The site on this archease domain-containing protein from Synergistales poses a mixed chemical problem. Acidic side chains lie among tyrosines, small hydrophobic groups and exposed backbone, so a binder must cover greasy surface while satisfying polar groups that would otherwise bind water.

Target sequence: MPWKELPHTADAGLEIEADSAEGLVLESAKALYSFMFGEFSDLKPDQEDTIKIESLDLLELFVSWLNELLYIYDVRERIFYPRDVSIDLQGMRLSVNGNLCIPPKPVRAIKAVTYGSAEITTKPTWRFRVYLDL

Starting minibinder, 88 residues: QRLLDPGLLAEAAEELRPAYEDFRRNPRAWSLRRRASLARIVELLARVGSGLSEEEVEERRESMSADQIMNYVRHFLRDYDEAQAAAQ

This is the structural model for those sequences.
Amino acid sequence: MPWKELPHTADAGLEIEADSAEGLVLESAKALYSFMFGEFSDLKPDQEDTIKIESLDLLELFVSWLNELLYIYDVRERIFYPRDVSIDLQGMRLSVNGNLCIPPKPVRAIKAVTYGSAEITTKPTWRFRVYLDL
Amino acid sequence: QRLLDPGLLAEAAEELRPAYEDFRRNPRAWSLRRRASLARIVELLARVGSGLSEEEVEERRESMSADQIMNYVRHFLRDYDEAQAAAQ
């Protein structure tokens, strides 16, 4: 599997791997939703939407990406399901097209994705390691 | 979807933006040390209606993490900036 739960110390964590920056955006969303909702069937798309994120560096970009998904869930009671990813690594800008969907029944709640102990590396593959505040 | 006093929104943006920019550069400091500043930020977010109602603040104030609070601040500032650009 392209992601795994990290050994638990105080909070849960995720480690995601992909072959590209765009792939890591998609796979990190899948990992987050698998953690929150477990196994779920086809989502019911509702409205098209676009998420845009600007950041200072790569780690902030991916942490902010996941926190955006959590914000949408917390405030709009929807999950954003990504379809198309455009990432500008020189400018640290991310643009994702997708759909808002009615969420499945949750199995675990997440308050935030934390910056503490978060890591991202790009060689030999894209790997993102992050801890969750439950 | 809440219509609020533009002066209140401007004052909130002026206070929240430096806090958010500091968080972006020092997120761990906010998790470890700045609980009073976080409490003030939550109260301000409730007053401007930025994703948190007054009832939600009363229920969640002590349980919200720094990272969670700053997600709300980020969205408020983005919405405020977009509204300002649209008005020009």

All structures and binding effects here are computed predictions rather than laboratory results. Each step alters the parent, meaning the best design so far. Residues belong to the binder unless marked as the target's.

## Step 1: R34→A

The loop swap R34→A ranks better and is carried forward. Neither side chain holds a steady target contact, so the effect is probably indirect. Elsewhere, R28 gains hydrogen bonds to the backbone of target Y115 and A118, and D67 to that of target Y115, while Y72 loses its packing against target V75.

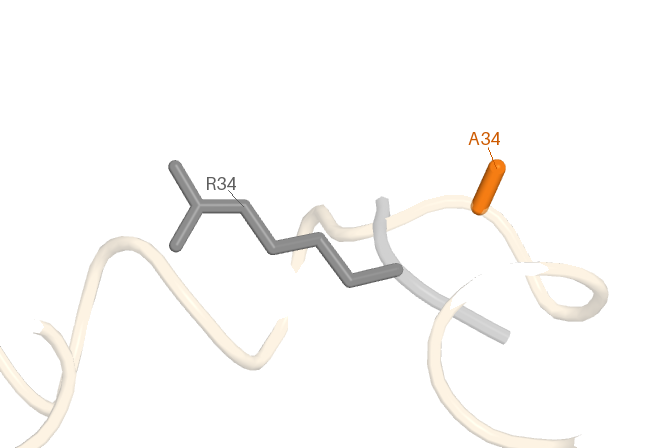
R34→A, with the old side chain gray and the new one orange; target residues, blue in other close-ups, are too distant to appear. Here and below, any dashes link polar atoms that lie close in one sampled model; the discussion ignores those that don't recur across predictions.

## Step 2: R24→K

R24→K, in helix 1, is predicted to diminish binding. Lysine keeps the salt bridge to target E60 but loses arginine's contact with target L56, and R28's new hydrogen bonds disappear. Positive charge alone seems insufficient here.

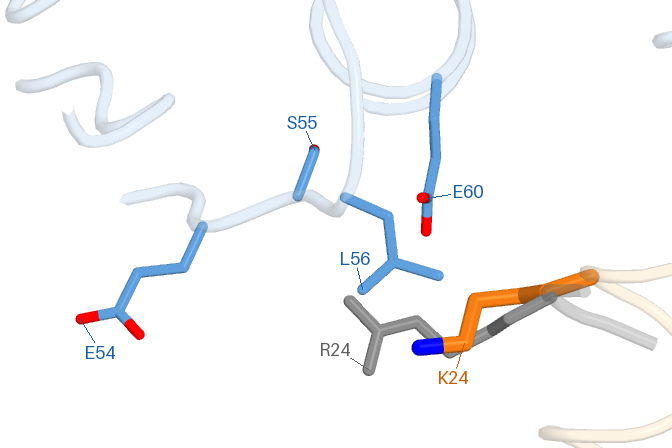
R24→K beside target L56 and E60.

## Step 3: R28→H

With R28→H in helix 2, the modelled interface deteriorates. Arginine lies against target Y115 and hydrogen-bonds to the backbone of target Y115, G116 and A118. Histidine makes no lasting contact, probably because it cannot reach this loop.

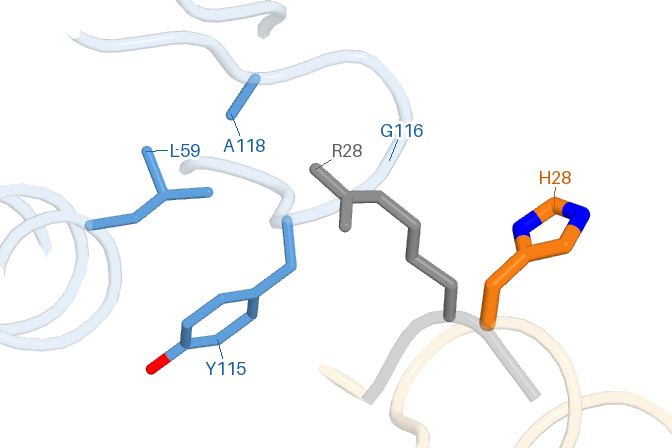
R28→H with target Y115, G116 and A118.

## Step 4: R78→W

R78→W, in helix 5, ranks worse. A salt bridge to target E68 gives way to a glancing contact with target K52, so the large ring apparently buries too little to repay the lost charge pair.

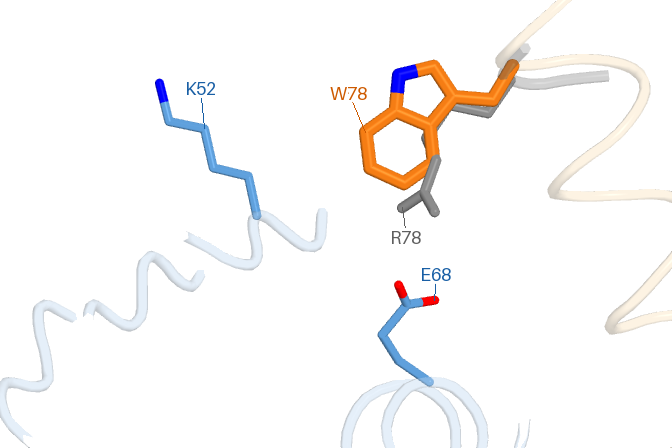
R78→W with target K52 and E68.

## Step 5: S50→T/Q68→D

S50→T/Q68→D ranks far worse. In the parent, loop residue S50 grazes target Y71, while Q68 in helix 5 rests against target K111. The variant cannot be placed reliably on the target, so contacts cannot show which swap is responsible.

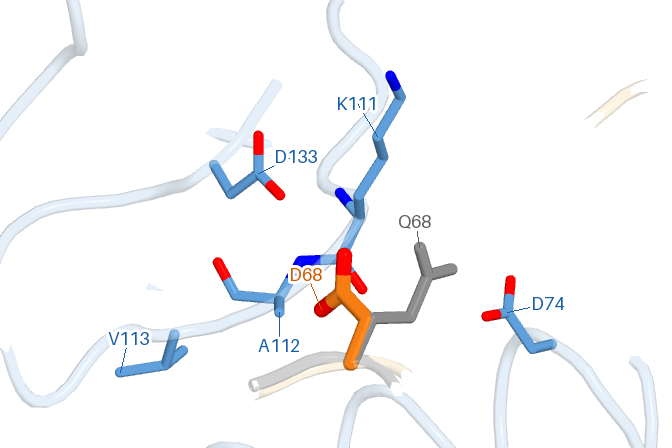
Q68→D laid onto the parent's pose, near target D74, K111 and D133.

## Step 6: R28→L/S65→R

R28→L/S65→R is predicted to diminish binding sharply, and no dependable binding arrangement emerges. Leucine cannot supply R28's hydrogen bonds to the target backbone, and the other swap removes a loop serine bonded to target D133. Either could contribute.

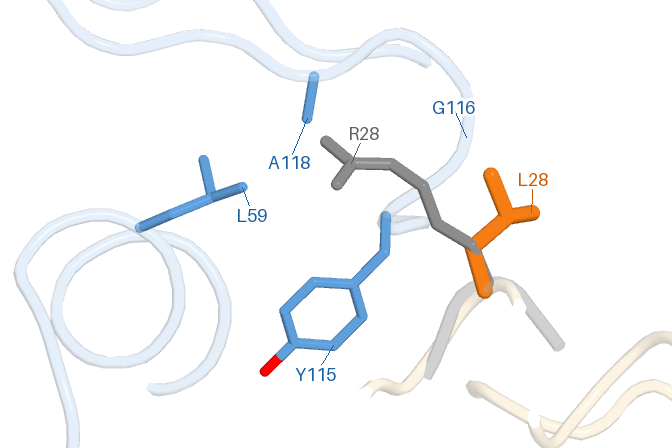
R28→L with target Y115, G116 and A118.

## Step 7: Y72→M/R74→Q

The helix 5 pair Y72→M/R74→Q ranks far worse, leaving the binder's placement uncertain. The parent's Y72 packs against target Y71 and hydrogen-bonds to target D74, while R74 pairs with target E68. Removing ring, hydroxyl and charge together plausibly undermines this helix's hold.

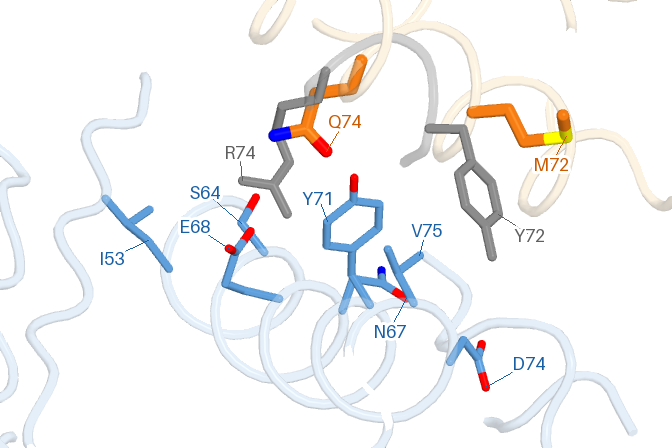
Y72→M/R74→Q with target E68, Y71, D74 and V75.

## Step 8: R24→M/L52→S

The modelled interface deteriorates with R24→M/L52→S. Methionine touches target E60 and Y115 but gives up the salt bridge and the contact with target L56, and R28 again loses hydrogen bonds. Loop position 52 has no steady target contact either way, which points toward position 24 without isolating it.

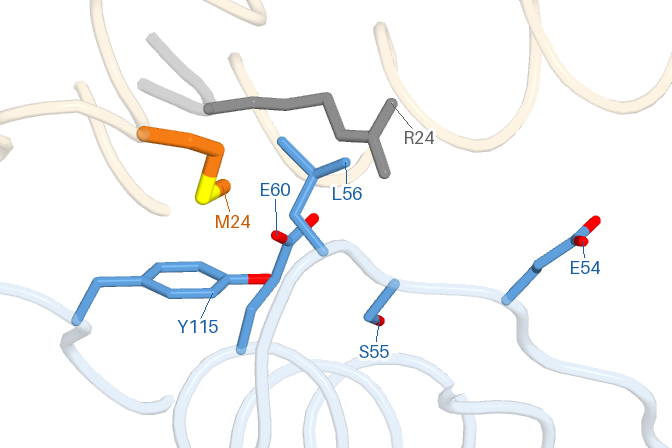
R24→M among target L56, E60 and Y115.

## Step 9: D67→V/N71→M

D67→V/N71→M, in helix 5, is predicted to boost binding and becomes the parent. Aspartate touches target T114 and bonds to the backbone of target Y115; valine instead packs against target A112 and Y115. Methionine trades asparagine's hydrogen bond to target N67 for packing across target N67, E68 and Y71, and Y72 regains target V75.

Broader nonpolar contact seems to outweigh the polar losses, which include the links from S65 to target D133 and from R78 to target E68. The credit belongs to the pair.

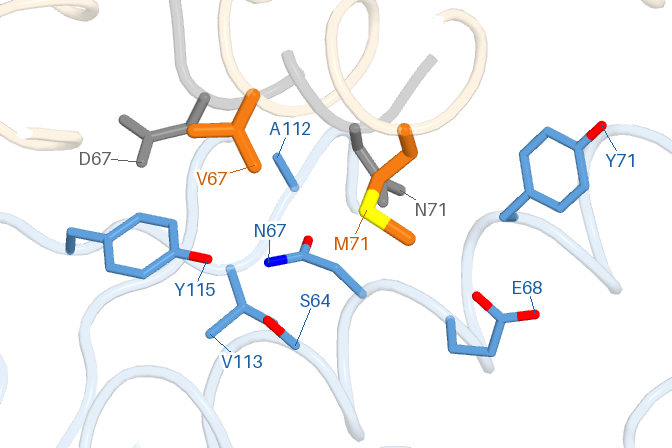
D67→V/N71→M with target N67, E68, Y71, A112 and Y115.

## Step 10: P27→I/R78→E

P27→I/R78→E ranks far worse. In helix 2, isoleucine preserves proline's contact with target Y115, although F23 loses its own. Glutamate drops the hydrogen bond that R78 now makes to the backbone of target K52, and R60's salt bridge to target D74 also goes. Altered helix geometry or added negative charge near an acidic surface could be responsible.

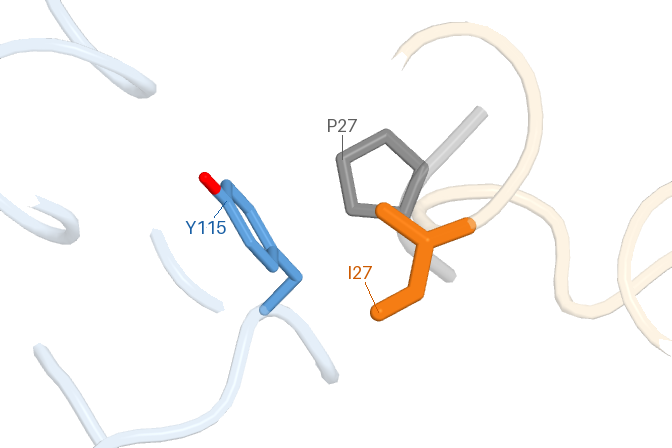
P27→I beside target Y115.

## Step 11: Q68→L/R74→E

With Q68→L/R74→E, the modelled interface deteriorates greatly. Leucine exchanges glutamine's light contacts for packing on target Y71, and the backbone hydrogen bond between S63 and target K111 is lost. At position 74, a salt bridge becomes a like-charge encounter with target E68, a likely source of repulsion.

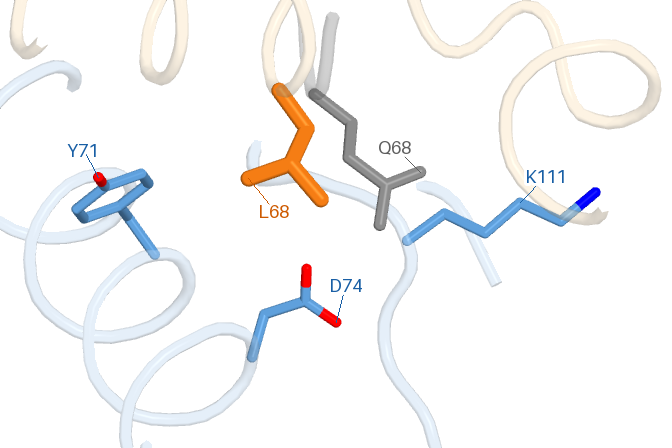
Q68→L with target Y71, D74 and K111.

## Step 12: S31→E/S37→V

The modelled interface improves with S31→E/S37→V, and both swaps are kept. Neither serine engages the target steadily. E31, in helix 2, reaches target T114 and Y115 and hydrogen-bonds to the backbone of target Y115 and G116, though R28 releases target A118.

A carboxylate suits exposed backbone NH groups, which may explain the gain. V37, in helix 3, makes no steady contact but could help indirectly.

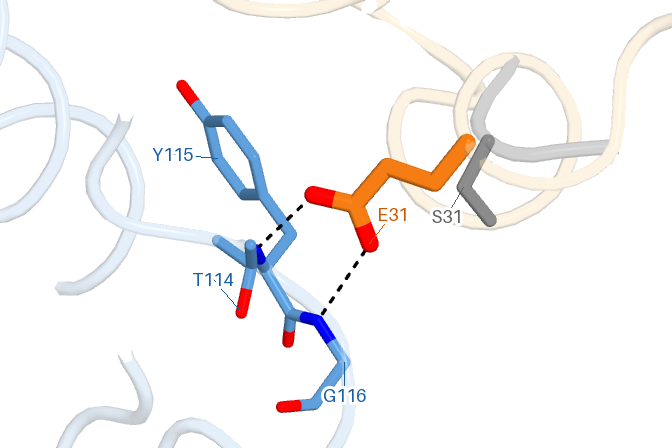
S31→E with target T114, Y115 and G116.

## Step 13: Q68→R/Y72→M

Q68→R/Y72→M is predicted to diminish binding greatly. Position 68 leaves target K111 for a salt bridge with target D74, and S63's backbone bond is lost. Methionine only brushes target Y71, where tyrosine covers target Y71 and V75 and bonds to target D74. The new charge pair apparently cannot compensate.

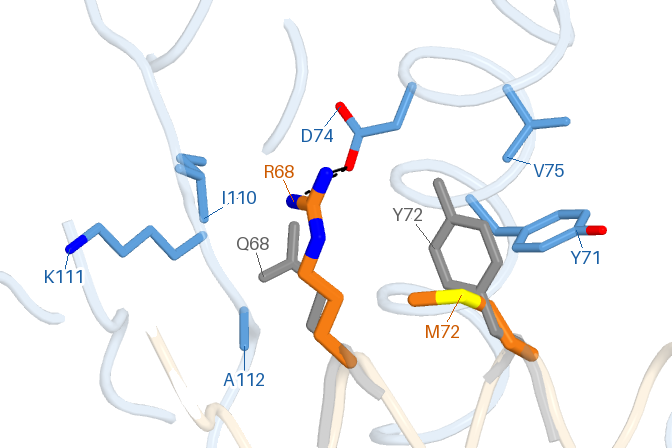
Q68→R/Y72→M with target Y71, D74, V75 and K111.

## Step 14: Q68→Y/Y72→W

Q68→Y/Y72→W ranks far worse. Tryptophan still covers target Y71 and V75, but the hydrogen bond to target D74 passes to Y68, which abandons target K111. R60's salt bridge and S63's backbone bond both vanish, suggesting that the larger rings disturb their polar neighbours.

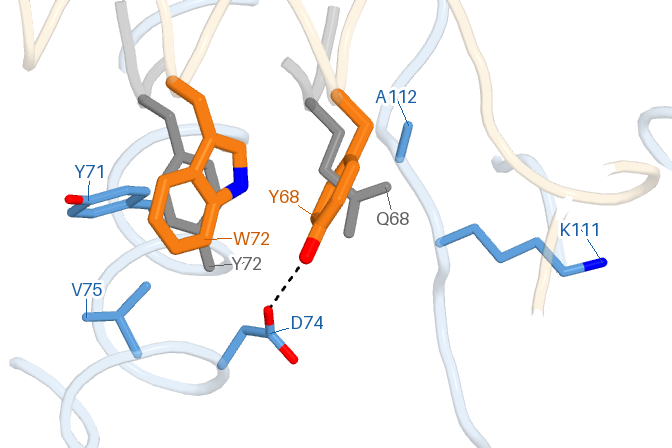
Q68→Y/Y72→W with target Y71, D74, V75 and K111.

## Step 15: Q68→K

Q68→K alone ranks worse. Lysine forms a salt bridge with target D74 instead of resting on target K111. Meanwhile S63 loses its backbone bond, V67 loses target A112 and M71 loses target Y71. An attractive charge pair can seemingly cost more in surrounding fit than it returns.

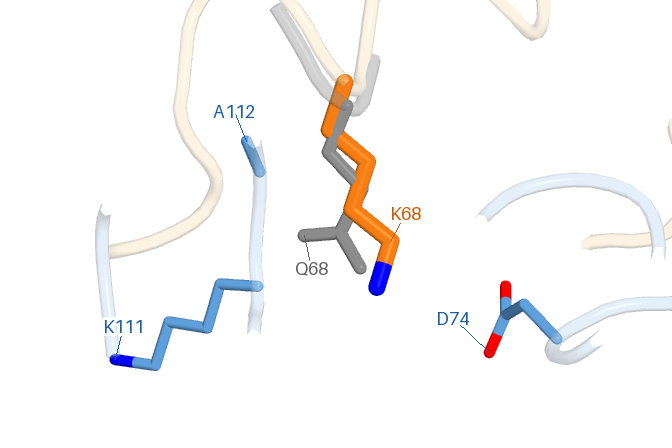
Q68→K with target D74, K111 and A112.

## Step 16: Q68→E/R74→K

Q68→E/R74→K leaves predicted binding about unchanged, and the parent stays. Glutamate, shaped like glutamine, keeps the packing on target K111 but brings like charge near target D74. Lysine forms a salt bridge with target E68, which R74 only skims in this parent. These effects may cancel, or both may be small.

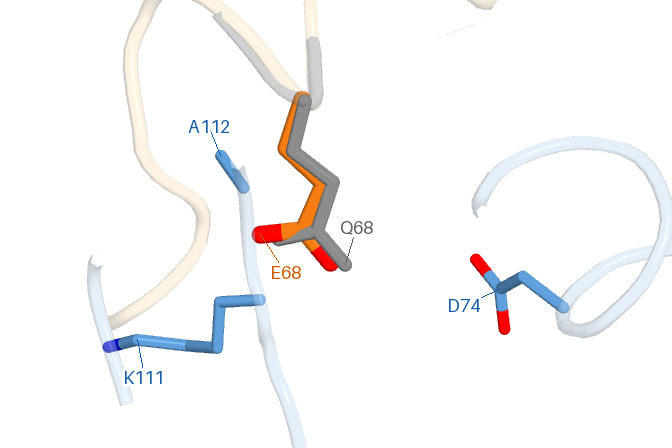
Q68→E with target D74, K111 and A112.

## What the predictions favor

The best design comes from step 12, carries R34→A/D67→V/N71→M/S31→E/S37→V, and ranks far better than the start.

Final sequence: QRLLDPGLLAEAAEELRPAYEDFRRNPRAWELRARAVLARIVELLARVGSGLSEEEVEERRESMSAVQIMMYVRHFLRDYDEAQAAAQ

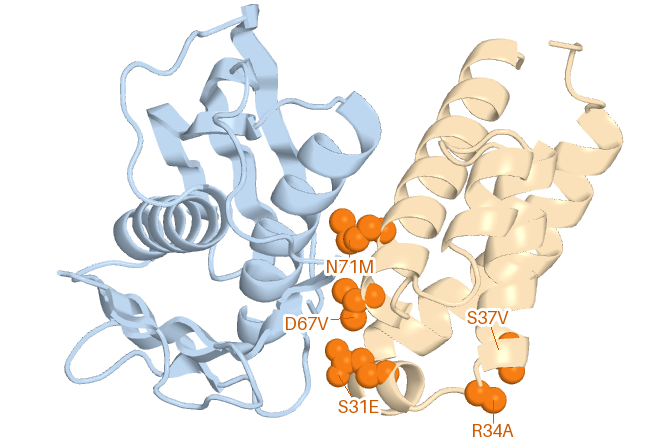
The final complex, with the target pale blue, the binder pale orange and side chains that differ from the start as orange spheres.

Around target Y115, the predictions favor packing from F23, P27, R28 and E31, with the last two long and polar enough to bond to the target's loop backbone. Nearby, arginine suits position 24, where it meets both target L56 and E60.

Along helix 5, they favor hydrophobic V67 and M71 together, a glutamine-shaped side chain at 68, and tyrosine at 72, although that tyrosine is only ever replaced alongside another swap. Polar links surround this patch: R60 to target D74, S63 to target K111 and H75 to target E68.

The predictions argue against shortening R24 or R28 and, on the evidence of paired swaps, against acids at 74 or 78. They also disfavor drawing position 68 toward target D74 at the expense of the neighbouring backbone bond and packing.